Interviewer: What chemical problem does this site pose?

Designer: It mixes greasy side chains with acidic and basic ones across helices and loops, so a binder has to cover hydrocarbon without stranding a charge. The target is bacterial NAD(P)H-dependent oxidoreductase subunit E, and the binder is a nanobody. Every structure and outcome here is computed, and none is measured.

Interviewer: The target sequence is: MSKQFSKEKMDEYEEILTHFPNKKAALLPTLRLVEEEFGYVDTEGCKLVADLLGLSPAYVYGVLTFYTHYNREWHGR

The starting nanobody is: QVQLVESGGGLVQAGGSLRLSCAASGITFDLSIMAWYRQDPGKQRALVARIIRNGYTNYDDSVKGRFTISRDNAKNTVHLQMNSLKPEDTAVYYCNALDTEELARYWGQGTQVTVSS

This is the structural model for those sequences.
């Protein structure tokens, strides 16, 4: 099932974008919006972010993998 | 230089239709979020419809089912087909682009839509 941001979350996304110097710098903040909207970040969430920012899905997946590794270690659970 | 030029506004009877067009230049159109906003006198601009690069759309609830946003990436244009118009749709309509490559937002000059009862 494809994921897409609600109108309200798209509003937040547009506001956030204007605060970053480039689309790669906006990547982690955008992934956080996916987590806020859907409760987690999965493959469909990564595809959503790749489409929004015009980044490759592989790049987004790589960043997500690195991010989730750090989160698991930091949370100690 | 960025330009967003709206056209297609005017006066129409309630129940009628209008098609707005916005021609864009100077932006990375295929990576831009394109949108139409409207502004009633004395109020802030409010989103009417948004379309992203993959064709996914958002609509304000008050226009859903009546308005259709579309984009033509080959011509760098975005359109708003407005059907079943109501007097409360009367406003200045603005084309808007958020260029994801430049991370910058641009506005057109606006086109008046007036719906008479």
């Amino acid at each position: 099932m494809s994921k897409q941001f609600s109108k309200e979350k798209m509003d937040e996304y547009e506001e956030i974008l204007t605060h970053f110097p480039n689309k790669k710098a906006a990547l982690l903040p955008t992934l956080r919006l996916v987590e806020e909207e859907f409760g987690y970040v999965d493959t469909e969430g990564c595809k959503l972010v790749a489409d929004l920012l015009g980044l490759s899905p592989a790049y987004v997946y790589g960043v997500l993998t690195f991010y989730t590794h750090y989160n698991r270690e930091w949370h100690g659970r | 230089q960025v330009q967003l030029v709206e056209s297609g506004g005017g006066l129409v009877q309630a129940g009628g239709s209008l098609r707005l067009s916005c021609a864009a230049s100077g932006i990375t159109f295929d990576l831009s979020i394109m949108a139409w906003y409207r502004q009633d006198p004395g109020k802030q601009r409010a989103l009417v419809a948004r379309i992203i690069r993959n064709g996914y759309t958002n609509y304000d609830d008050s226009v859903k089912g009546r308005f259709t946003i579309s984009r033509d990436n080959a011509k760098n244009t975005v359109h708003l087909q407005m059907n079943s118009l109501k007097p409360e749709d009367t406003a200045v309509y603005y084309c808007n682009a958020l260029d994801t490559e430049e991370l910058a937002r641009y506005w057109g000059q606006g086109t008046q839509v007036t719906v008479s009862s």

Numbering runs sequentially along each chain, with no antibody scheme. The first variant changes the binder with Y56E, Y59W and T100N. What happens?

Designer: Y56 in CDR2 rests on target Q4, Y59 grazes target K7, and T100 in CDR3 lies against target L53. The variant ranks far lower than the start. E56 and W59 keep the old contacts, N100 hydrogen-bonds to the backbone of target L53, and binder N58 reaches target M10. Trading packing on a leucine for a polar contact may be costly, but the changes cannot be separated.

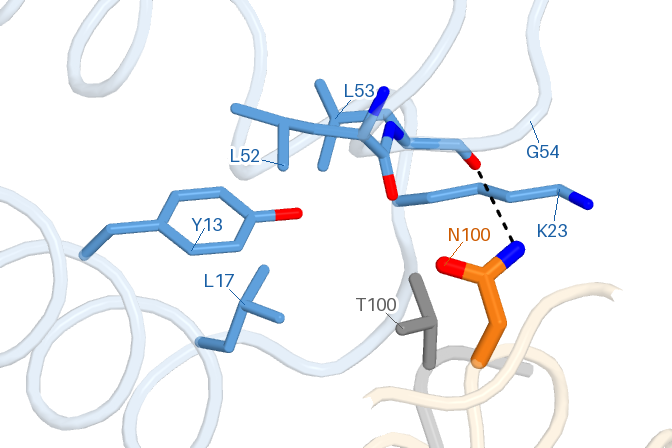
T100N near target L17 and L53, with the old side chain gray, the new one orange and target residues blue. These views use one predicted model apiece and draw its polar contacts as dashes; some don't hold up in repeat predictions, and the text doesn't count them.

Interviewer: What about I33G, R53Y and R105K?

Designer: I33 in CDR1 sits on target Y13 and E14, R53 in CDR2 meets target D51, and R105 in CDR3 forms a salt bridge with E14. The modelled interface deteriorates sharply, and no reliable binding pose emerges. Glycine removes packing surface, tyrosine removes a charge beside an acid, and lysine keeps its charge but has less reach. Any of these could contribute.

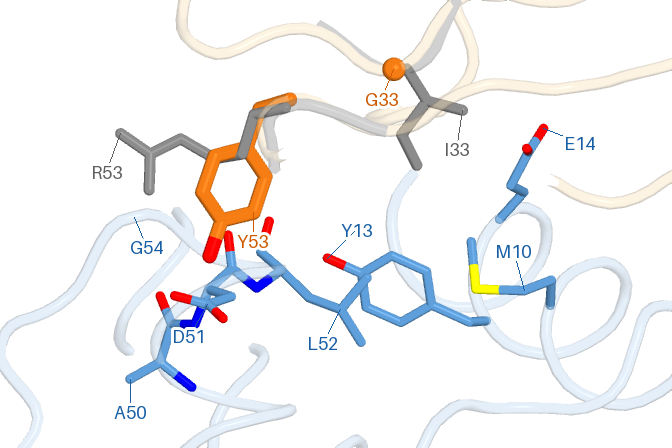
R53Y and I33G, overlaid on the earlier pose, near target Y13, E14 and D51.

Interviewer: And N58F with R105D?

Designer: N58 in CDR2 lies against target K7, while R105 pairs with target E14. Together the changes are expected to hurt badly, and the nanobody's placement becomes uncertain. An aspartate facing E14 would turn attraction into repulsion, though the bulky phenylalanine may also matter.

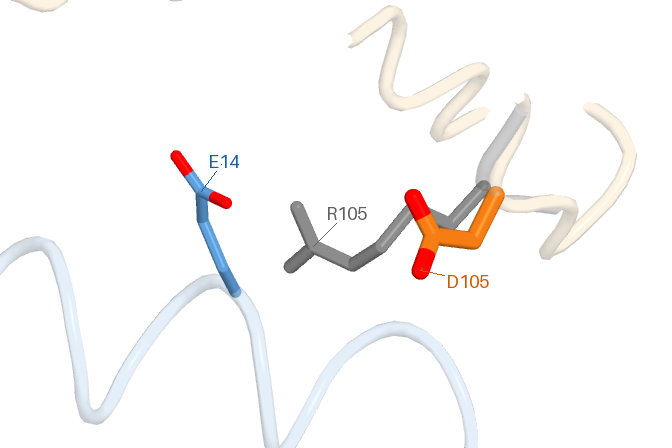
R105D, overlaid on the earlier pose, beside target E14.

Interviewer: How does Y59W fare with L103H?

Designer: Y59 only brushes target K7, whereas L103 in CDR3 nestles against target L17, F20 and N22. This one ranks lower. W59 stays peripheral, and H103 hydrogen-bonds to the target backbone at L17, F20, N22 and K23 while touching P21 and N22. Elsewhere, binder L47 loses target K7 and binder R53 loses target D51. The new local bonds may come at the expense of the wider fit.

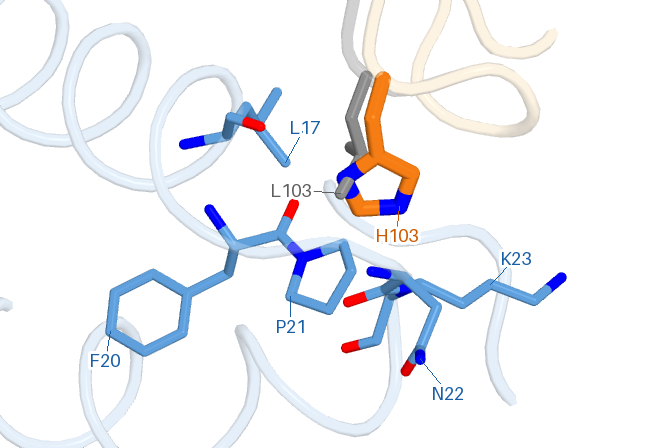
L103H beside target L17, F20, P21, N22 and K23.

Interviewer: Suppose we combine R50F, Y59N and L103M.

Designer: R50 in CDR2 lies on target M10 and makes salt bridges with target D11 and E14. Y59 and L103 start with the contacts just described. The combination is predicted to weaken binding greatly and yields no trustworthy pose. Phenylalanine could cover methionine but cannot balance the acids, which makes R50F a plausible culprit.

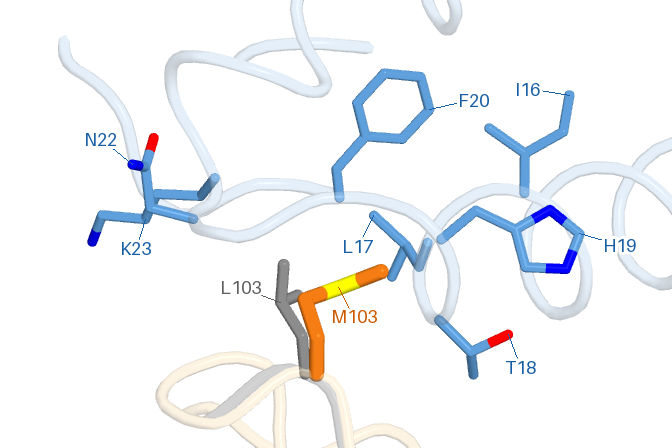
L103M, overlaid on the earlier pose, near target L17, F20 and N22.

Interviewer: What do R50A and Y56H do?

Designer: They replace the arginine spanning target M10, D11 and E14 and the ring on target Q4. The result falls far below the start, without a settled pose. Alanine offers neither charge nor reach, so the likely problem is similar, although histidine's share is unknown.

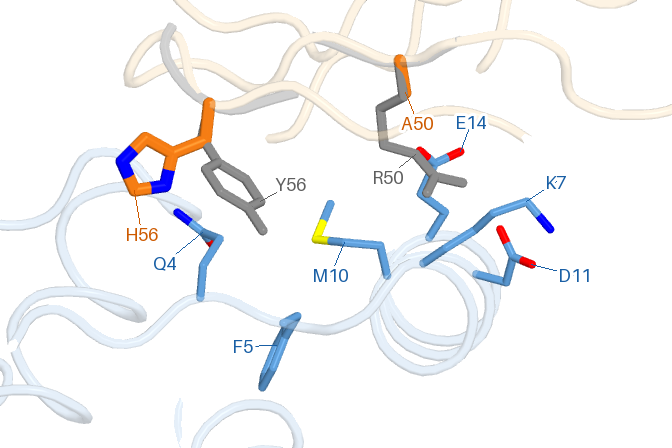
R50A and Y56H, overlaid on the earlier pose, near target Q4, M10, D11 and E14.

Interviewer: And R50P, R53Q and Y56W?

Designer: The arginines face target acids, R50 at D11 and E14 and R53 at D51, while Y56 covers target Q4. A large deterioration follows, and the modelled complex is unreliable. Both positive charges are gone, and proline may also distort the strand that carries position 50.

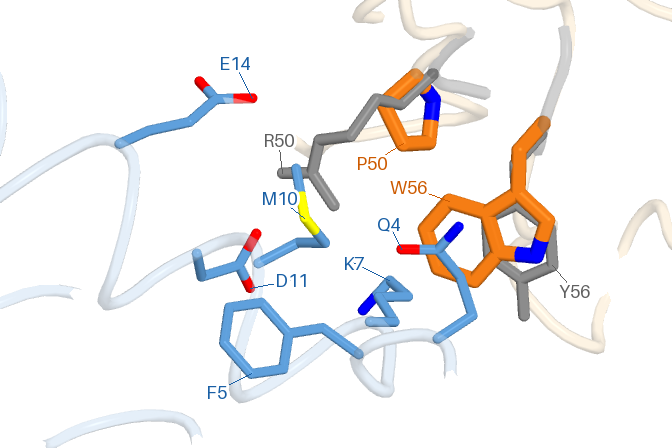
Y56W and R50P, overlaid on the earlier pose, near target Q4, D11 and E14.

Interviewer: Where do Y56P, Y59F and T100K lead?

Designer: The original residues meet target Q4, the edge of K7, and L53, respectively. The variant ranks much lower, with no dependable arrangement of the chains. Proline could bend CDR2 out of shape, and lysine would bring a charge to a leucine surface, but both explanations are inferences.

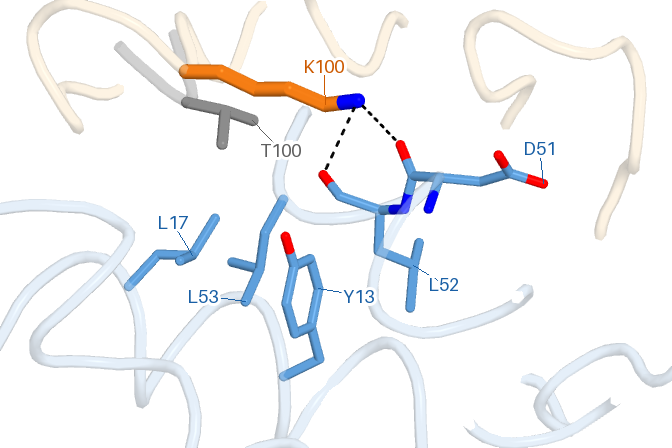
T100K near target Y13, L17, L52 and L53.

Interviewer: What is predicted for R50S, R53S and L98F?

Designer: The arginines again start at target D11, E14 and D51, and L98 in CDR3 presses on target E14 and L17. Predicted binding weakens severely, leaving the pose unresolved. Serines cannot replace the charges, and phenylalanine may crowd the helix. Every replacement of R50 so far accompanies a large drop, though always alongside other changes.

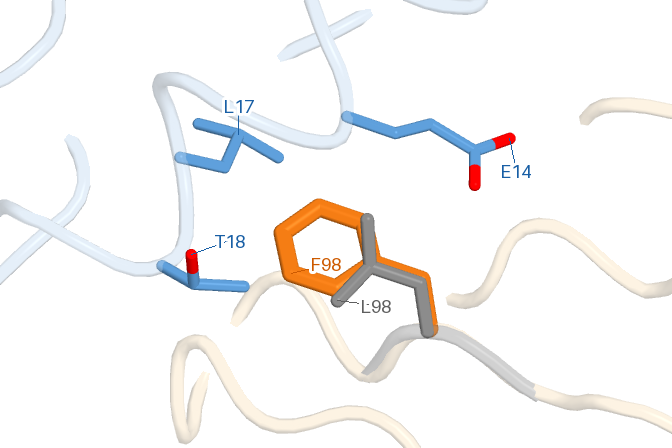
L98F, overlaid on the earlier pose, near target E14, L17 and T18.

Interviewer: How about Y56F with L98V?

Designer: Y56 contacts target Q4, and L98 contacts target E14 and L17. The modelled interface improves, and this becomes the current lead. F56 and V98 keep those partners. Binder R50 gains a hydrogen bond to the backbone of target K7, binder T100 reaches target K23, and binder L103 shifts from target F20 to P21. Trimming these side chains may let the loops settle closer, but neither change can claim the credit alone.

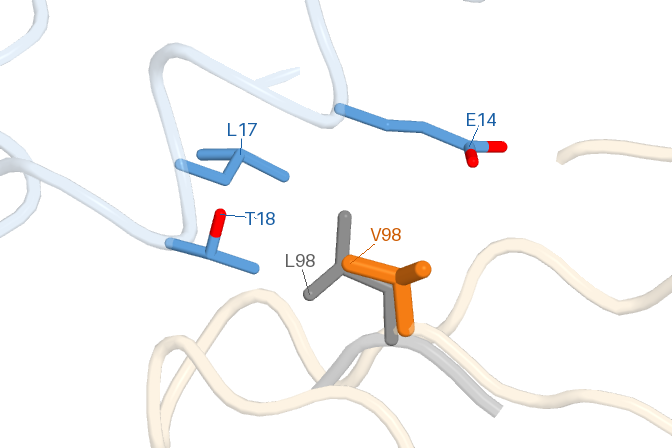
L98V beside target E14, L17 and T18.

Interviewer: From that lead, what do I33K, F56N and L103R give?

Designer: I33 covers target Y13 and E14, F56 covers Q4, and L103 now meets L17, P21 and N22. These changes are expected to hurt substantially, and no convincing pose appears. All swap hydrophobic side chains for polar ones, and an arginine at 103 might also be repelled by target K23.

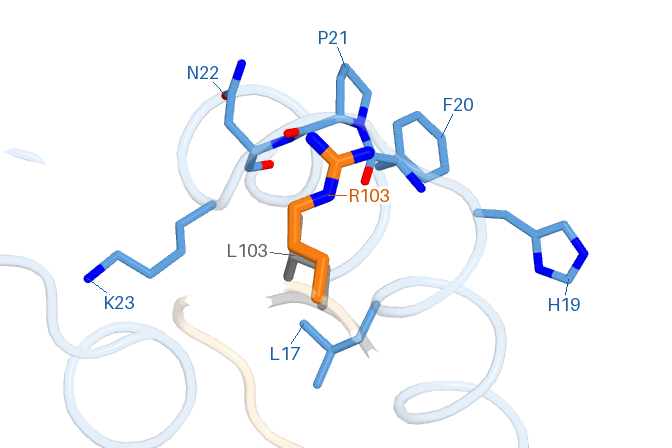
L103R, overlaid on the earlier pose, near target L17, P21, N22 and K23.

Interviewer: And V98D by itself?

Designer: V98 sits against target E14 and L17. The variant ranks far below the current lead, and its placement is uncertain. Here a single change is responsible. Aspartate probably suits neither neighbour, since it would repel the glutamate and give up water to lie beside the leucine.

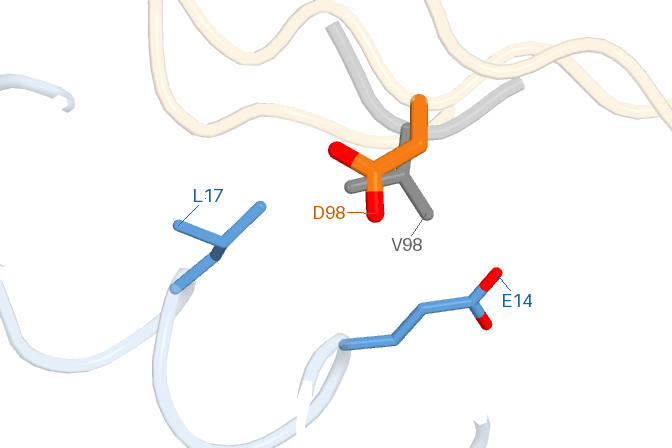
V98D beside target E14 and L17.

Interviewer: What if I52T comes with F56Y and V98L?

Designer: Binder I52 in CDR2 lightly touches target M10 and L52. F56 on target Q4 and V98 on target E14 and L17 revert to their starting identities. The modelled interface deteriorates. T52 remains marginal, L98 keeps the same partners, and Y56 adds a hydrogen bond to the backbone of target F5. However, binder R50 loses its bond to target K7, and binder T100 leaves target K23 and L53. That fits a preference for F56 with V98, though I52T clouds the comparison.

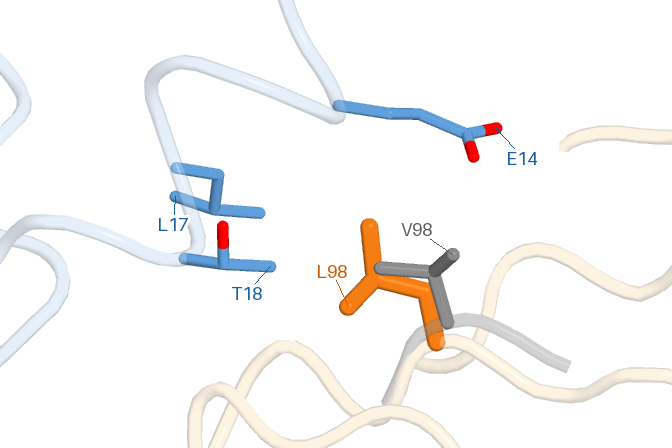
V98L beside target E14, L17 and T18.

Interviewer: How do L31M, T100V and A104K compare?

Designer: L31 in CDR1 skims target K23 and G54, T100 lies on target L17, K23 and L53, and A104 in CDR3 just reaches target T18. The set is predicted to strengthen binding, so all three changes join the current lead. M31 grazes target L52, L53 and G54, and K104 stays marginal. V100 rests on target L17 and L53, while binder E101 adds packing on target K23. Valine swaps threonine's hydroxyl for a methyl, which plausibly suits the leucines, but its effect is not isolated.

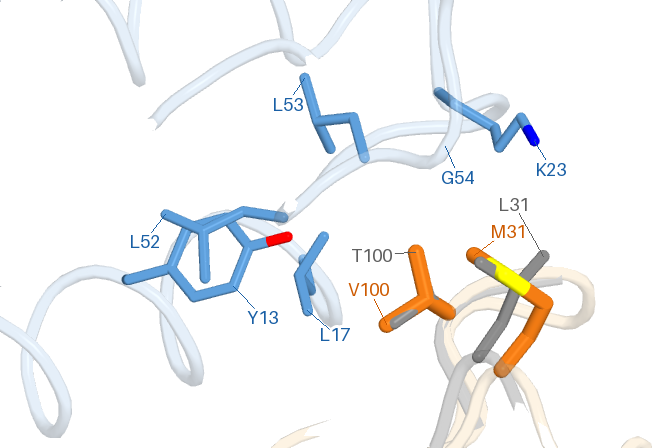
T100V and L31M near target L17, K23, L53 and G54.

Interviewer: What does L103T do alone?

Designer: L103 contacts target L17, P21 and N22. The variant ranks higher and becomes the current lead. T103 still touches L17 and N22 and adds a hydrogen bond to the backbone of target F20, although binder V98 loses target L17. Threonine probably supplies that bond while staying compact. The bulkier histidine also bonded to this backbone, in a variant that lost contacts elsewhere.

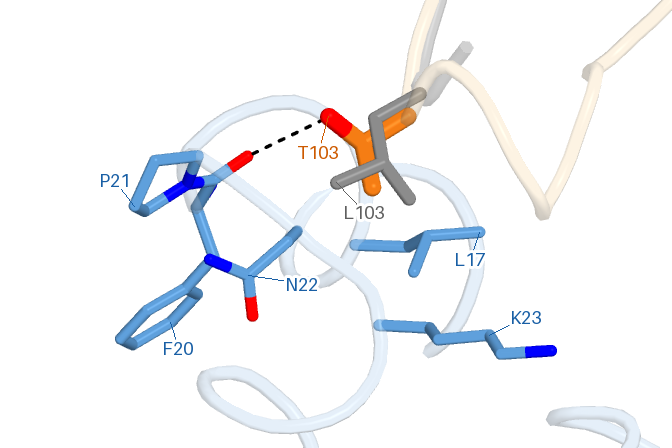
L103T beside target L17, F20 and N22.

Interviewer: And M31V, T103Y and R105Y?

Designer: M31 now rests on target G54, T103 holds target L17, F20 and N22, and R105 pairs with target E14. The ranking drops steeply. Y103 spreads over target L17 and the loop from F20 to K23, with backbone hydrogen bonds to L17 and F20, but V31 and Y105 find no stable partner. Binder I33 and V98 lose target E14, and binder V100 loses target L17. The missing salt bridge, or the large ring at 103, may pull the nanobody off the helix.

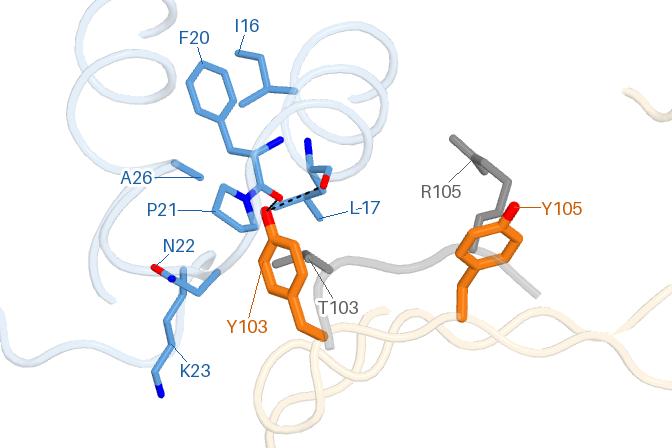
T103Y and R105Y, with target L17, F20, P21, N22 and K23.

Interviewer: Which design comes out best overall?

Designer: The one carrying L31M, Y56F, L98V, T100V, L103T and A104K. It ranks far higher than the start, and its interface is predicted with confidence.

Its sequence is: QVQLVESGGGLVQAGGSLRLSCAASGITFDMSIMAWYRQDPGKQRALVARIIRNGFTNYDDSVKGRFTISRDNAKNTVHLQMNSLKPEDTAVYYCNAVDVEETKRYWGQGTQVTVSS

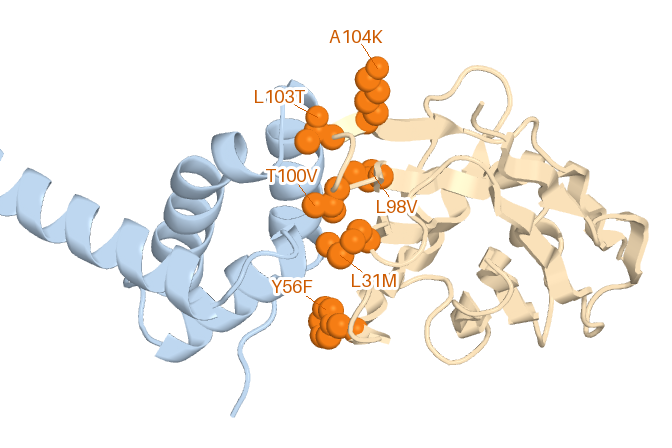
The final complex, with the target pale blue, the binder pale orange and side chains that differ from the start as orange spheres.

Interviewer: So what does this target want from a binder?

Designer: The predictions favor complementary charges around compact packing. Binder R50 pairs with target D11 and E14, R105 with E14, and R53 with D51, which binder N54 also hydrogen-bonds. Binder E101 and D60 answer target K23 and K7, respectively.

For packing, they favor binder I33 on target Y13 and E14, a phenylalanine at 56 on target Q4, and small hydrophobic side chains at 98 and 100, facing target E14 and the L17 and L53 patch. Position 103 suits a threonine that can bond to the target's F20 backbone. The value of binder M31 and K104 is unclear.

The clearest thing to avoid is an acid at binder position 98. With less certainty, because those changes come in groups, the predictions also disfavor replacing the interface arginines, putting proline in CDR2, and adding bulk at 103 or a more polar side chain at 100.